# Side-chain replacements in a minibinder against CspD

The target was cold shock-like protein CspD.

Target sequence: METGTVKWFNNSKGFGFICPVGGGDDIFAHYSTIQMEGYRTLKAGQQVQFDVHEGPKGNHASLIVPVEIQAVA

Starting binder: SRRFRRLLRTFDRTMDRHWPQFMKVSRDFDRLAREHGTGPEQLRRYEEKADRDLERIFADDPEAVRNWRDQDEYMRELQ

Structure prediction before any mutation:
Amino acid sequence: METGTVKWFNNSKGFGFICPVGGGDDIFAHYSTIQMEGYRTLKAGQQVQFDVHEGPKGNHASLIVPVEIQAVA
Amino acid sequence: SRRFRRLLRTFDRTMDRHWPQFMKVSRDFDRLAREHGTGPEQLRRYEEKADRDLERIFADDPEAVRNWRDQDEYMRELQ
């Protein structure tokens, strides 16, 4: 499982890209792989964990989990 | 479900059709970040621009536009 930062995510269309921490090509993210309750969406700058899978269109993310990096009081 | 699989299949097909244009949106984001920085306000502006560019890419693809609406509707049912 890798860590990255959401580059941008279109809420109404349900997809976007993630910048992996280690660098490299952007990783495609689709709403169907986001592990959260309710409306599944991401925000630019949000930190996430994910698995990377090689597909015909390049690398795409699966099992996307929002990261609780720093607790907010 | 059959509905979800159909949504994904259509999404994949329309995504293949526009993949180079999607990559261009990503490259434009990178260019703006290089020129103007990556502060929270800048990132928000770049995201908004990416949304407008996506709107334009799909404007002449009615299959994709229909699939987005069906997809959004499906996701609202999950709430």

All structures and binding outcomes described here were predicted by computation, and none was measured.

## 1. Gln71His

Gln71, in the binder's third helix, hydrogen-bonded to the backbone of target Lys13 and touched target Tyr31. With histidine there, the variant ranked lower than the starting design. It could not be placed confidently on the target, perhaps because a rigid ring could not reproduce the flexible amide's backbone bond.

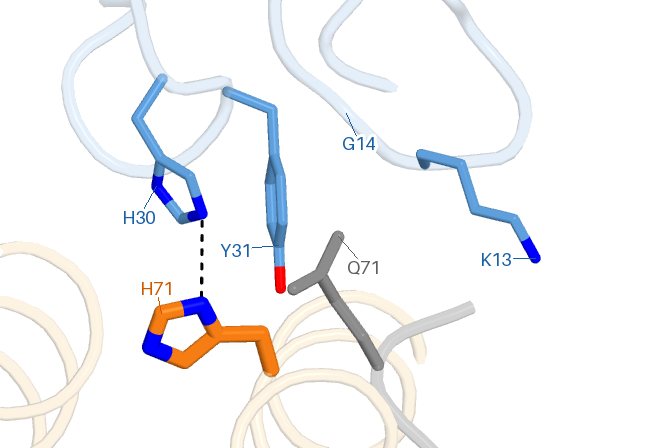
Gln71His near target Lys13 and Tyr31, with the old side chain gray, the new one orange and target residues blue. Here and below, any dashes link polar atoms that lie close in one sampled model; the text counts only contacts that most of the models share.

## 2. Phe29Leu

Phe29, in the binder's first helix, lay against target Lys7 and Trp8. Leucine was predicted to be tolerated, without an advantage, and was not kept. It retained both contacts, suggesting that an aromatic ring was unnecessary here.

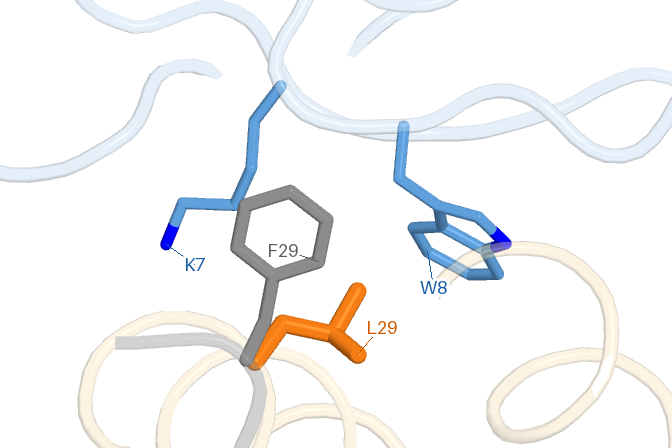
Phe29Leu beside target Lys7 and Trp8.

## 3. Met75Ile

From the third helix, binder Met75 touched target Tyr31, Tyr39 and Arg40. The isoleucine variant was a poorer predicted binder. No reliable complex emerged, but isoleucine's shorter, branched side chain may have fitted among these residues less well than flexible methionine.

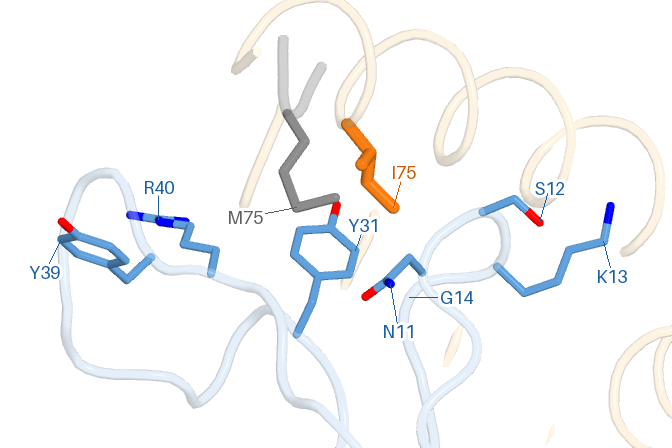
Met75Ile with target Tyr31, Tyr39 and Arg40.

## 4. Trp68Phe

Binder Trp68, also in the third helix, rested on target Lys13. Phenylalanine ranked higher, making this variant the best design so far. It touched target Phe15 as well as Lys13, although binder Asp16 lost contact with target Lys57. The smaller ring probably settled more easily against the aromatic surface and the lysine's hydrocarbon stem.

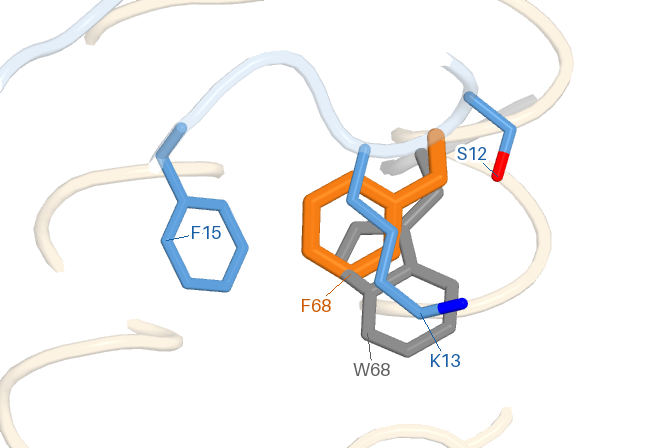
Trp68Phe next to target Ser12, Lys13 and Phe15.

## 5. Phe68Gln

Glutamine replaced the binder's new Phe68, which contacted target Lys13 and Phe15. This was predicted to be severely damaging. The binder's placement became uncertain, plausibly because a polar amide was a poor substitute for a nonpolar ring.

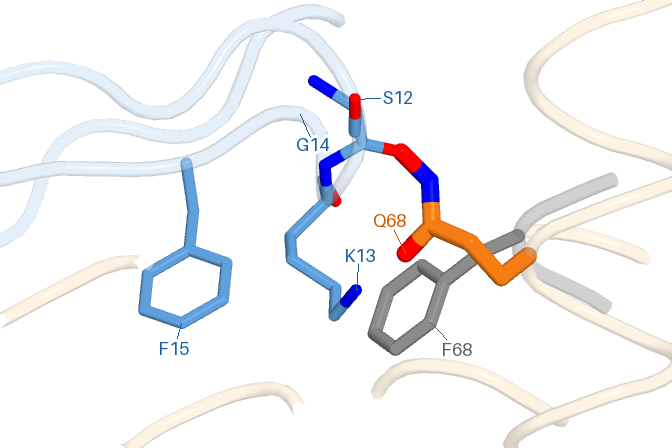
Phe68Gln near target Lys13 and Phe15.

## 6. Phe68Tyr

Tyrosine added a hydroxyl to the same binder ring, against target Lys13 and Phe15. The variant ranked far lower, so Phe68 stayed. There was no trustworthy complex to inspect, but the series suggested a snug, nonpolar site that accepted tryptophan imperfectly and lacked room or a partner for a hydroxyl at the ring's tip.

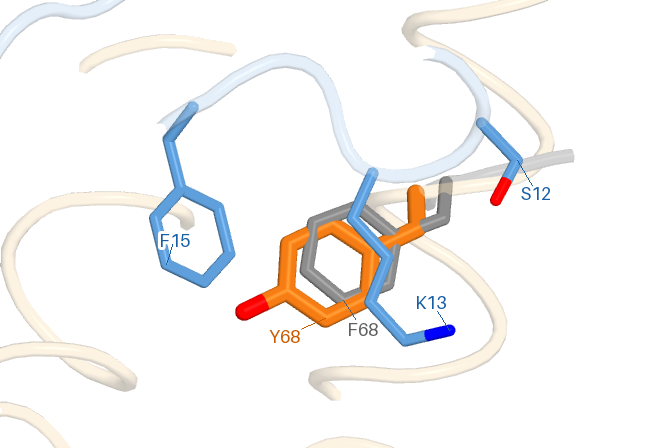
Phe68Tyr alongside target Ser12, Lys13 and Phe15.

## 7. Ser26Asn

In the first helix, binder Ser26 hydrogen-bonded to target Lys7 and Asp26 and touched target Phe17. Asparagine was predicted to boost binding greatly and joined Phe68 in the best design so far. It preserved those interactions and added a hydrogen bond to target Trp8, which lost its contact with binder Ala50. The longer side chain, with separate donor and acceptor groups, probably bridged partners that serine could not reach together.

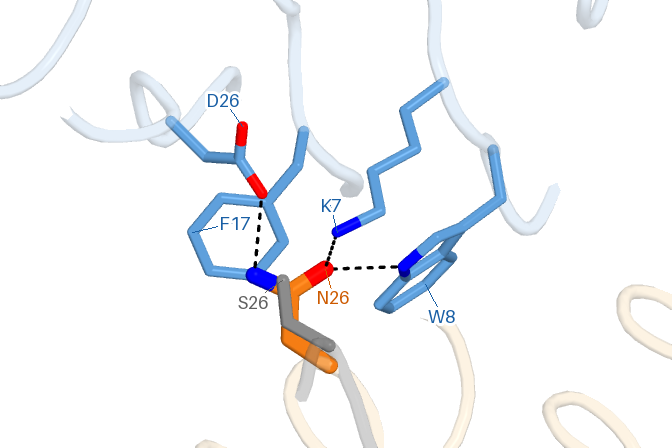
Ser26Asn among target Lys7, Trp8, Phe17 and Asp26.

## 8. Asp30Ser

A helical turn further along, binder Asp30 formed a salt bridge with target Lys7 but sat near the negative charge of target Asp26. Serine left the ranking about the same and was not adopted. It hydrogen-bonded to Lys7, so relief from repulsion may have offset the lost salt bridge.

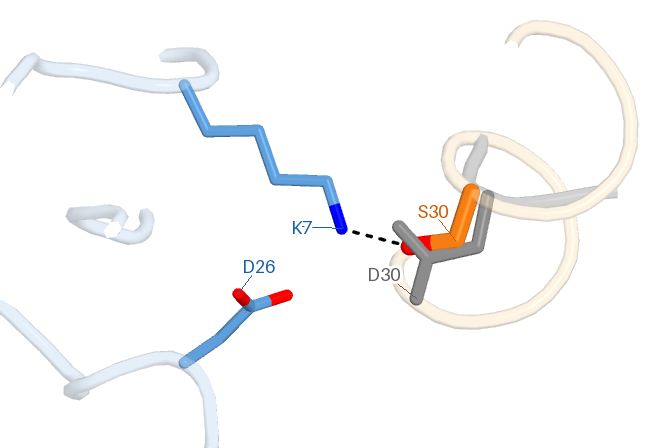
Asp30Ser beside target Lys7 and Asp26.

## 9. Glu47Arg

Glu47, in the binder's second helix, only grazed target Lys7, Trp8 and Ala44. Reversing its charge with arginine was predicted to be advantageous, and the replacement was carried forward. Arg47 hydrogen-bonded to the Lys7 backbone and leaned against Ala44. Its length and hydrogen-bond donors probably turned a marginal position into a useful one.

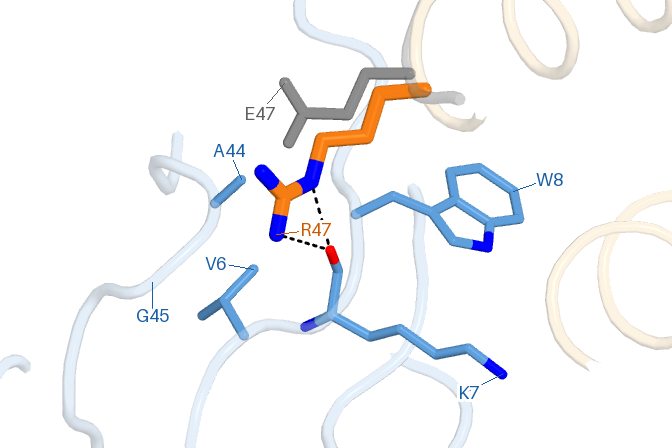
Glu47Arg near target Lys7, Trp8 and Ala44.

## 10. Asp30Ser

With Arg47 in the binder, Asp30 still paired with target Lys7 close to target Asp26. Serine was again predicted to be harmless but no improvement, and aspartate remained. A hydrogen bond to Lys7 once more replaced the salt bridge, suggesting that the arginine had not altered this trade-off.

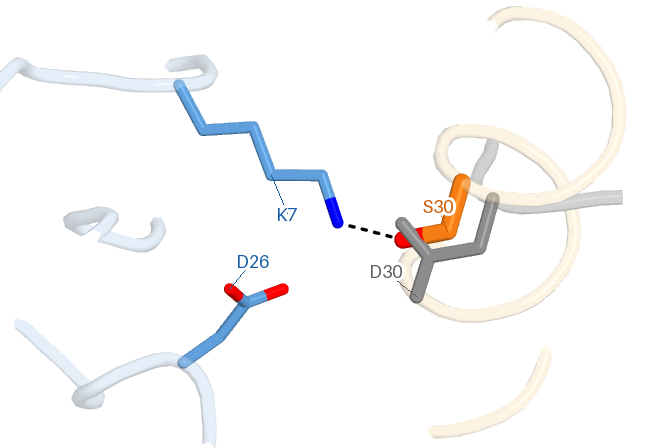
Asp30Ser with target Lys7 and Asp26.

## 11. Phe29Val

Binder Phe29, still against target Lys7 and Trp8, was changed to valine. The replacement was predicted to diminish binding and was dropped. Valine touched Lys7 but no longer reached Trp8. Since leucine had kept both contacts and was tolerated, reach seemed to matter more than aromaticity.

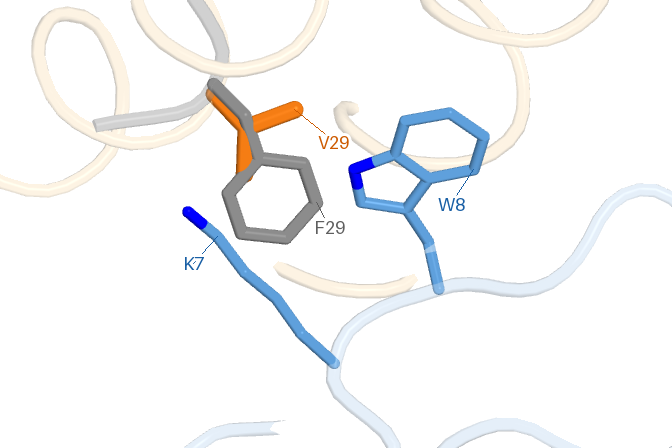
Phe29Val next to target Lys7 and Trp8.

## 12. Phe22Val

Phe22, in the binder's first helix, met Phe15, Phe17 and Phe28 on the target's strands. The valine variant was a better predicted binder and became the best design so far. Val22 touched only Phe15, but binder Met15 gained contact with target Phe15, and binder Trp19 with target Phe28. Removing bulk may have let these neighbours settle onto the aromatic surface.

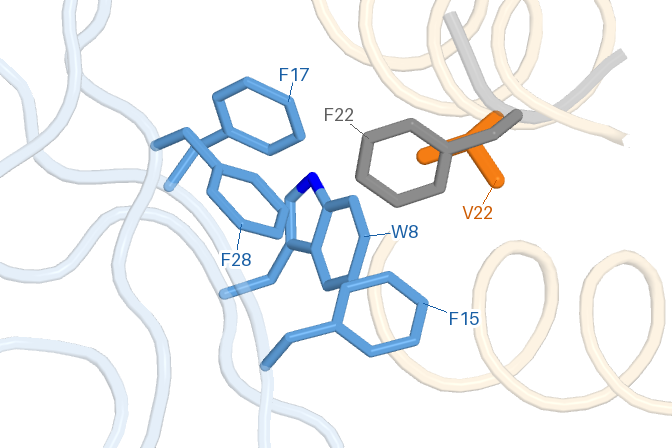
Phe22Val facing target Phe15, Phe17 and Phe28.

## 13. Asp72Gly

Binder Asp72, in the third helix, lay against target Tyr39 and hydrogen-bonded to it. Glycine ranked about level and was not retained. It made only faint contact with Tyr39, so the bond apparently contributed little, perhaps because water could serve equally well as a partner.

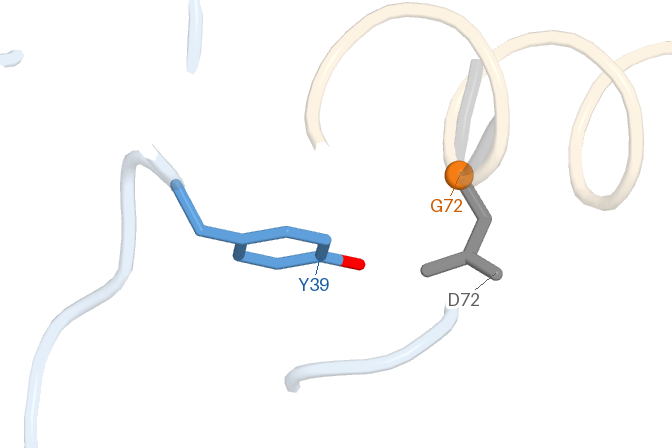
Asp72Gly beside target Tyr39.

## 14. Gln79Leu

Gln79, in the loop ending the binder, touched target Tyr39. Predicted binding was essentially unchanged with leucine, so glutamine stayed. Leucine reached target Gly38 as well as Tyr39, but extra contact at a potentially mobile chain end may have been worth little.

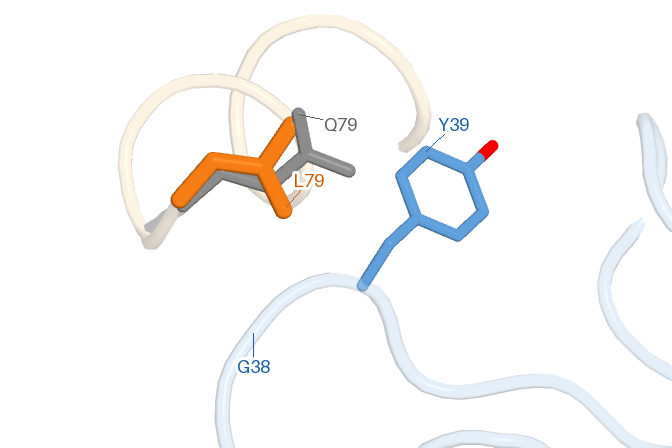
Gln79Leu near target Gly38 and Tyr39.

## 15. Phe11Asn

In the first helix, binder Phe11 nestled against target Phe15, Phe28 and His30. Asparagine was predicted to be tolerated, though it was not carried forward. It gave up the phenylalanine contacts but stayed against His30 and hydrogen-bonded to it. That bond may have compensated, along with new contacts from binder Leu8 to target Ser32 and binder Met15 to target Phe28.

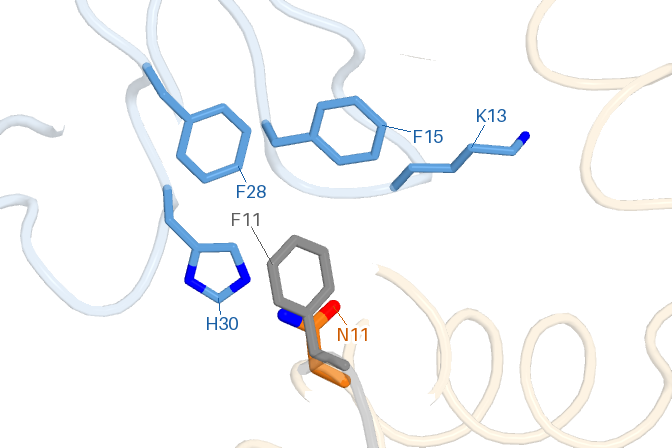
Phe11Asn with target Phe15, Phe28 and His30.

## 16. Asp51Ser

Binder Asp51, in the second helix, hydrogen-bonded to target Asn10. The ranking hardly moved with serine, and aspartate was kept. The shorter side chain merely brushed Asn10, suggesting that this bond to a target loop was dispensable.

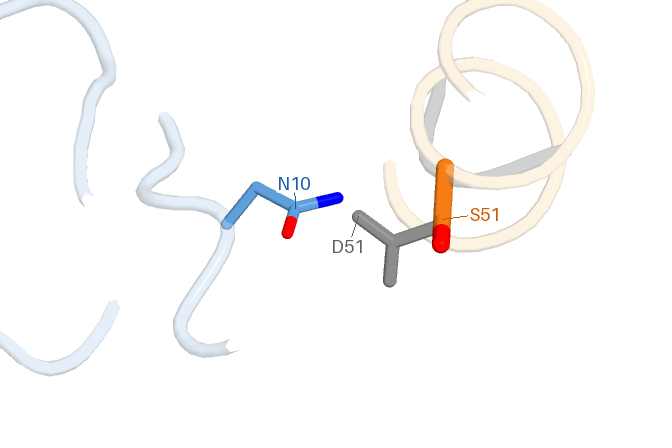
Asp51Ser next to target Asn10.

## 17. Arg76Phe

Arg76, in the binder's third helix, leaned on target Tyr39. Phenylalanine was predicted to be neither helpful nor harmful and was set aside. It made the same contact, which apparently did not depend on a positive charge.

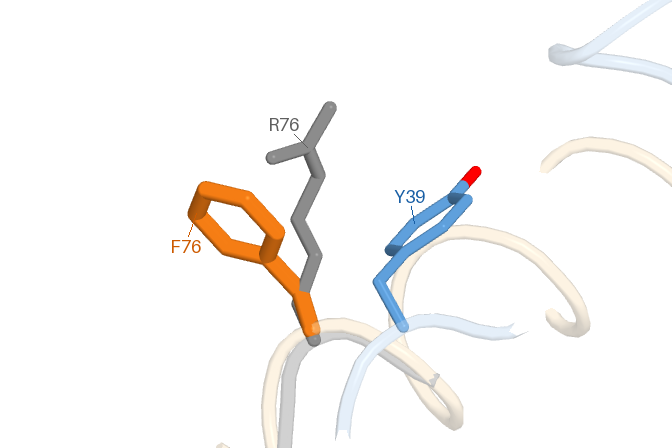
Arg76Phe alongside target Tyr39.

## 18. Phe4Leu

Early in the first helix, binder Phe4 contacted target Tyr31 and Ser32. The leucine variant ranked about even with the best design so far and did not displace it. Leucine kept Tyr31 while binder Leu8 picked up Ser32, possibly making up for the smaller side chain. Binder Arg47 also lost its bond to the target Lys7 backbone, and the contacts did not explain why this carried no apparent cost.

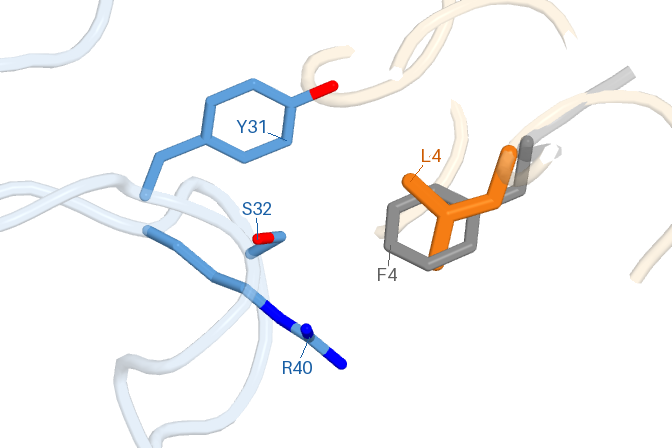
Phe4Leu near target Tyr31, Ser32 and Arg40.

## The final design and what the predictions favor

The overall best was variant 12, which combined Phe22Val, Ser26Asn, Glu47Arg and Trp68Phe. It ranked far higher than the start, and its interface was predicted with confidence.

Final sequence: SRRFRRLLRTFDRTMDRHWPQVMKVNRDFDRLAREHGTGPEQLRRYREKADRDLERIFADDPEAVRNFRDQDEYMRELQ

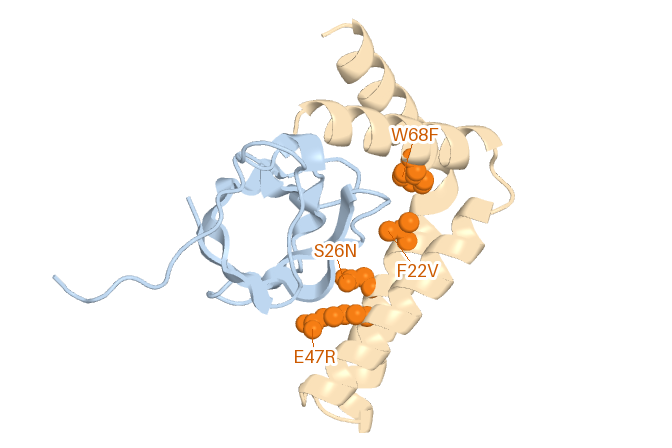
The final complex, with the target pale blue, the binder pale orange and side chains that differ from the start as orange spheres.

The predictions favor a binder that covers the target's aromatic strand residues, Trp8, Phe15, Phe17 and Phe28, with nonpolar side chains of suitable size. On this binder, that means phenylalanine at 68, the smaller valine at 22, and phenylalanine or leucine at 29 to reach target Trp8. Flexible methionine is preferred at 75, against target Tyr31, Tyr39 and Arg40.

They also favor well-placed polar groups on the binder: above all asparagine at 26, linking target Lys7, Trp8 and Asp26, along with arginine at 47 and glutamine at 71, both able to reach the target's backbone. Binder positions 4, 11, 30, 51, 72, 76 and 79 each tolerated the one alternative tried, so a modelled contact alone did not show that a side chain was needed.

The binder replacements to avoid are glutamine or tyrosine at 68 especially, and also valine at 29, histidine at 71 and isoleucine at 75.